Mutating a minibinder against a bacterial RNA-directed DNA polymerase

Target polymerase sequence: MSLTTPPSVQKLQKALHDKAKGSPNFRFYALYDKVYREDVMAFAYECCKANRGAAGVDGQTFEDIEEYGVKKWLDELTQELKSRTYRPQPVRRVYIPKPDGKQRPLGVPAIRERVAQTAAVLVLEPIFEADLQPEQYAYRADRSALDAVRHVHKLLNTGHGQIVDADLSGYFDSIPHSDLLKSVARRIVDGAMLHLIKMWLEAPVEETDEKGNKHRSTRNRDEGQGTPQGAPISPLLSNLYMRRFVLGWKKLGHEKRLSAHIVNYADDLVICCRGQAEEALAVMRDIMTKLKLTVNETKTRVCKLPEEKFDFLG

Starting minibinder, 63 residues: DDILERMEEVLADGNRLLRVQIQLFRDDPDDPFVTLVLRLRYQTPDGEIRTVELSERFRWRRR

The site combined a target helix, running from A145 to N157, with a target strand, F310 to F312, and nearby loops. The binder's first strand paired with the target strand through backbone hydrogen bonds from V20 and I22. Its first helix laid L4, M7 and E8 against the target helix, and its third strand reached the same helix with E56 and F58. All structures and outcomes here were computed, not measured by experiment.

Relative to the starting design, I3Y weakened the predicted association with the target. I3, in the binder's first helix, had only grazed target H153, and the tyrosine could not be placed with confidence. The ring may have been hard to accommodate, but the contacts gave no firm explanation. The starting design remained the current lead.

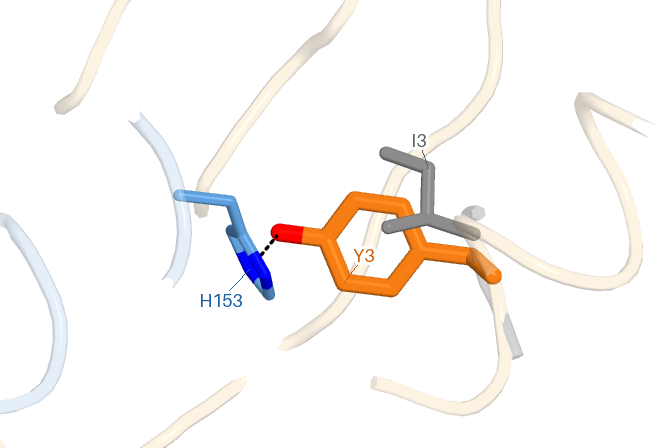
I3Y beside target H153, with the old side chain in gray, the new one in orange and the target in blue. Here and below, any dashes link polar atoms that lie close in one sampled model; some don't hold up in repeat predictions, and the text doesn't count them.

In silico, F58T left affinity about unchanged. On the third strand, F58 had rested against target N157, whereas threonine hydrogen-bonded to it. Binder V34 also lost its contact with target P306. The polar bond may have roughly compensated for the lost packing. The mutation was not kept.

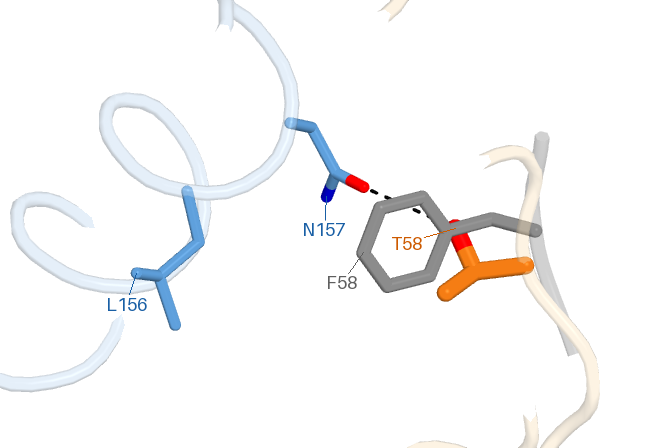
F58T with target L156 and N157.

The L24M variant was set against the current lead, and its predicted binding was superior. Both side chains at this first-strand position lay against target loop residues L305 and P306, and binder Q21 gained packing against target D311. The longer, more flexible methionine perhaps fitted the same nonpolar patch more closely. L24M was carried forward.

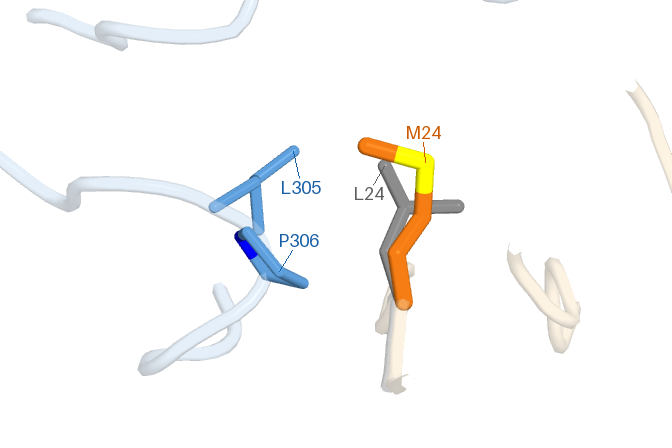
L24M with target L305 and P306.

Modelled binding improved after F58M. Where phenylalanine had contacted target N157, methionine reached both N157 and L156. Threonine had engaged only N157 and brought no gain, so the added hydrophobic contact with L156 was a plausible cause. F58M joined L24M in the current lead.

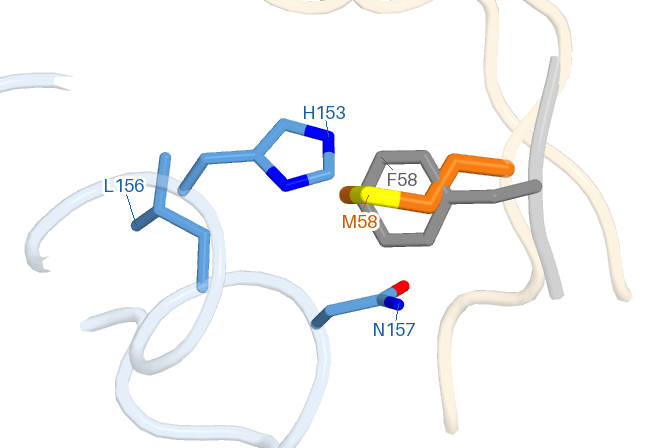
F58M with target H153, L156 and N157.

The V20L variant was predicted to bind far less tightly than the current lead. Leucine kept this first-strand position's backbone hydrogen bond to target F312 and added a contact with target V149. However, binder L17 lost its packing against target A145, as did binder R19 and Q21 against target D311. The larger side chain may have displaced its neighbours along the paired strand, costing more than it gained. V20 was retained.

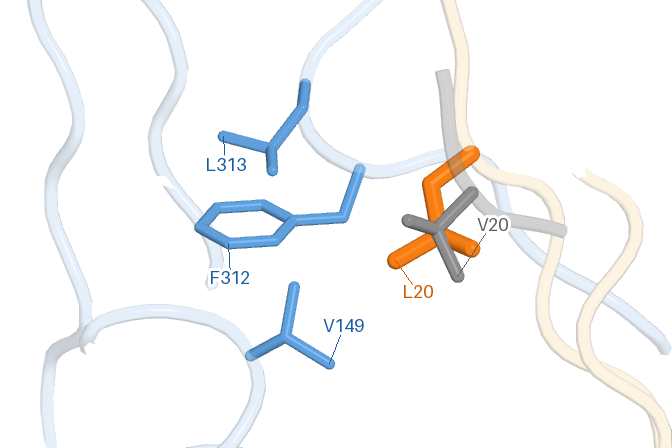
V20L with target V149, F312 and L313.

Under E56D, computed affinity moved downward. E56, on the third strand, had hydrogen-bonded to target H153, while aspartate made no lasting contact with the target. It carried the same charge on a chain one methylene shorter, which suggested that reach mattered here. E56 stayed.

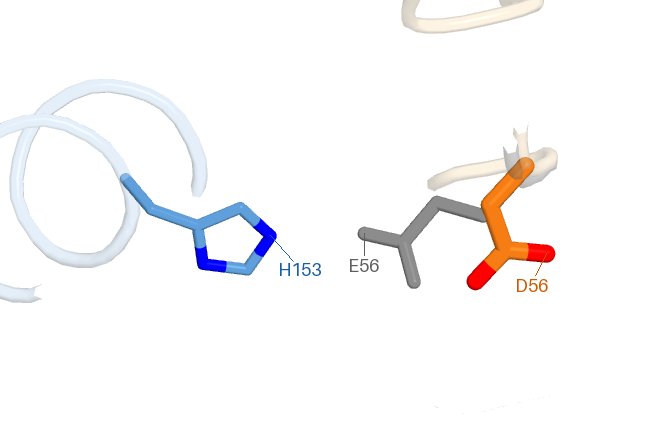
E56D with target H153.

Relative to the current lead, L4I+R19A+M24F+R63Q greatly weakened the predicted association. On the first strand, alanine gave up R19's salt bridge to target D311 and only brushed target F312 to G314. Binder I4 still met target R150 and H153, F24 still met target L156, L305 and P306, and terminal Q63 made a faint new contact with target R274. Packing also shifted around binder Q21, V34 and W60. The lost salt bridge or the rigid ring at position 24 could have contributed, but this trial could not separate the mutations. None was kept.

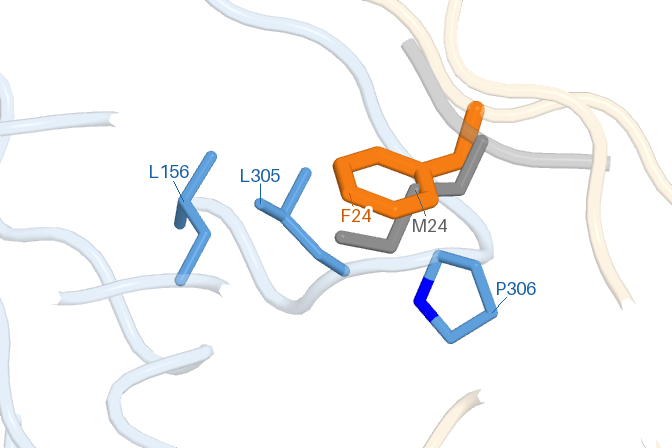
M24F with target L156, L305 and P306.

In silico, R19S+Q23E+L38F+R62P raised affinity for the target. On the second strand, L38 had only skimmed target V149, whereas phenylalanine settled against both V149 and H153. E23, on the first strand, kept glutamine's contact with target K309 and placed a complementary charge beside it. Loop residue P62 lightly touched target G159, where arginine had made no stable contact. Binder L11 gained a contact with target L146, while binder W60 lost one with target L156.

S19 gave up the salt bridge to target D311, so that bridge was dispensable, at least in this combination. Fuller packing and better charge matching were reasonable explanations for the gain, though no mutation was isolated. All four entered the current lead.

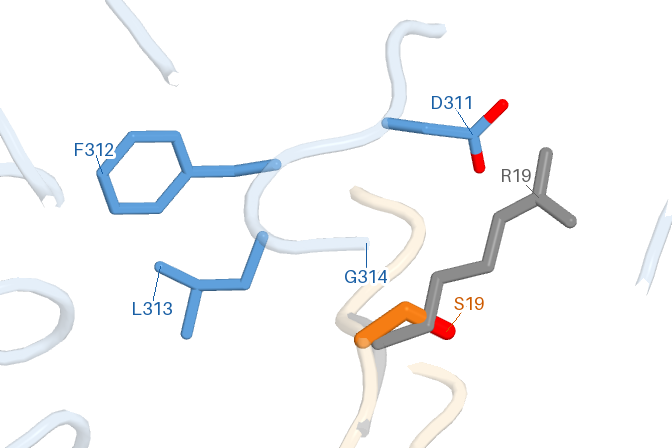
R19S with target D311, F312, L313 and G314.

L4I alone was set against the current lead, and its predicted binding was indistinguishable. Isoleucine in the first helix covered target R150 and H153 as leucine had, and binder V20 gained a contact with target V149. Either aliphatic shape seemed acceptable, making L4I an unlikely sole cause of the large loss in its earlier combination. L4 was retained.

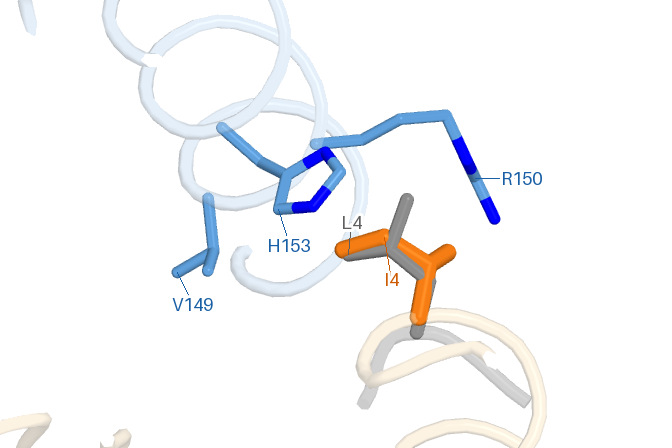
L4I with target V149, R150 and H153.

Modelled binding remained comparable after F25L. Although this first-strand position adjoined M24, neither side chain held a persistent target contact, which probably explained the tolerance. A new contact between binder W60 and target G159 brought no evident benefit. The mutation was not adopted.

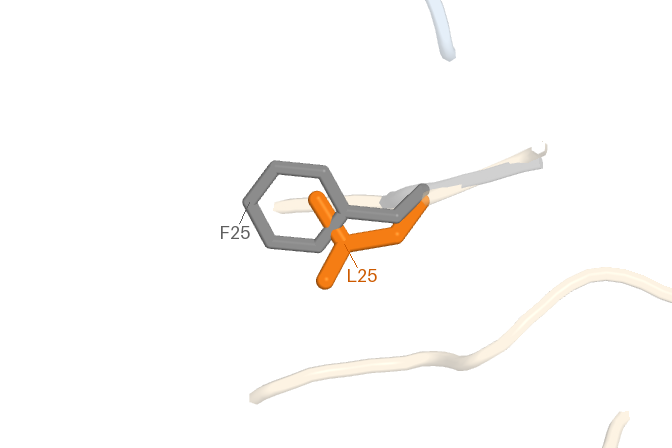
F25L, with no target residue close enough to draw.

The Y42W variant was predicted to bind less tightly than the current lead. Neither residue at this second-strand position steadily engaged the target, and binder W60 again picked up target G159, so the contacts did not explain the loss. The larger ring might have disturbed the binder's own fold. Y42 stayed.

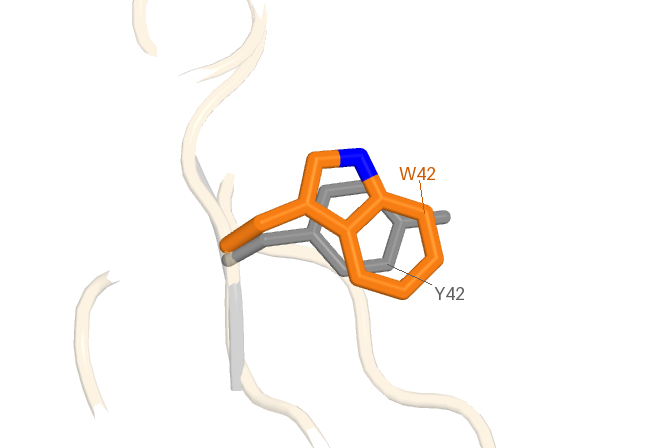
Y42W, with no target residue near enough to show.

Under E9R, computed affinity did not move appreciably. Position 9 lay in the first helix, and neither glutamate nor arginine formed a stable contact with the target. The charge reversal presumably fell outside the binding face. The current lead was unchanged.

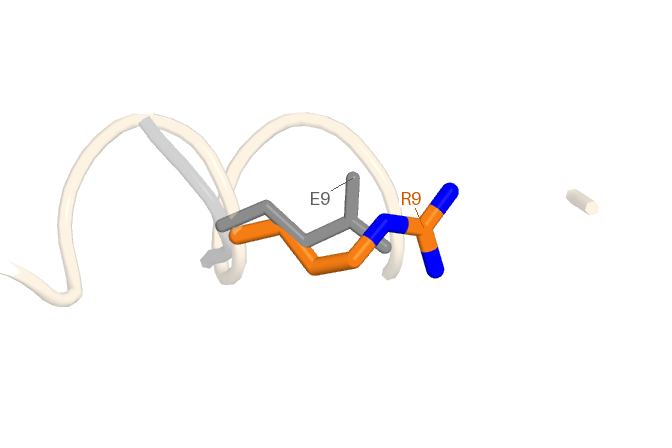
E9R, with no target residue within drawing range.

Relative to the current lead, I22Q sharply weakened the predicted association. Glutamine preserved the first strand's backbone hydrogen bond and side-chain contact with target F310, and also reached target L156. The likely cost was chemical: a polar amide among hydrophobic side chains would shed water without gaining good hydrogen-bonding partners. I22 was retained.

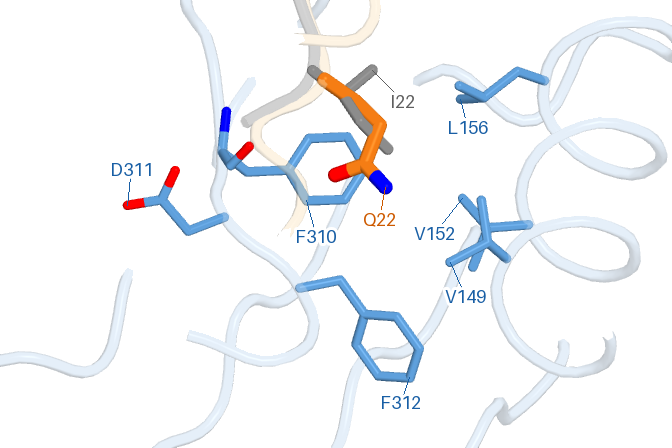
I22Q with target V149, V152, L156, F310, D311 and F312.

In silico, L4F+E23P+F38I+P62I lowered affinity by a large margin. F4 added target V149 to leucine's contacts, but I38 lost the ring's hold on target H153 and only grazed V149. Loop residue I62 lost the light touch on target G159. P23 still lay against target K309, although proline lacks a backbone NH and generally suits strands poorly. Binder L17 and Q21 lost packing against target L313 and K309, respectively, consistent with a distorted first strand. No single mutation could be blamed, and all were discarded.

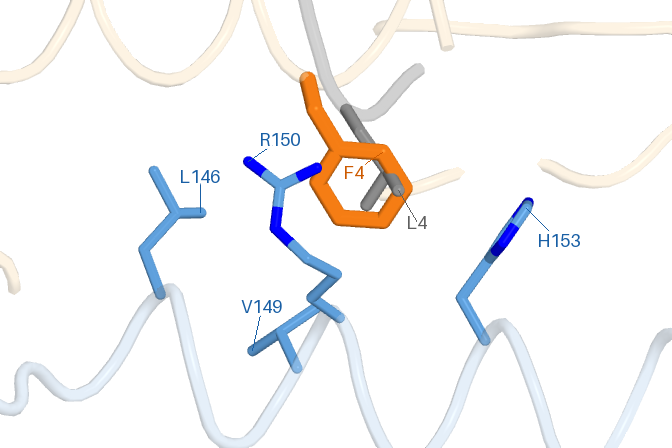
L4F with target L146, V149, R150 and H153.

The best design carried R19S+Q23E+L24M+L38F+F58M+R62P. It was predicted to bind far better than the starting design, with a confidently modelled interface.

Final sequence: DDILERMEEVLADGNRLLSVQIEMFRDDPDDPFVTLVFRLRYQTPDGEIRTVELSERMRWRPR

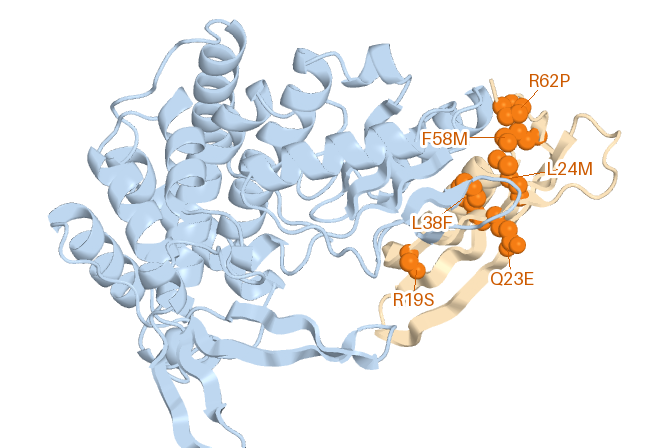
The final complex, with the target in pale blue, the binder in pale orange and the side chains that differ from the start as orange spheres.

Overall, the predictions favored a binder strand paired with target F310 and F312, with compact valine at binder position 20 and hydrophobic isoleucine at 22. They favored methionine at 24, against target L156, L305 and P306, and at 58, against target L156 and N157, each supported by a single mutation. Along the target helix, they accepted leucine or isoleucine at binder position 4 and preferred glutamate at 56, long enough to reach target H153. Phenylalanine at 38 and glutamate at 23 were favored only as part of a group with S19 and P62.

The predictions argued against extra bulk at binder position 20, a polar side chain at 22, a shorter acid at 56, tyrosine at 3 and tryptophan at 42, and less certainly against proline within the paired strand. Added contacts appeared to help only when the side chain suited its surroundings and left the packing along that strand intact.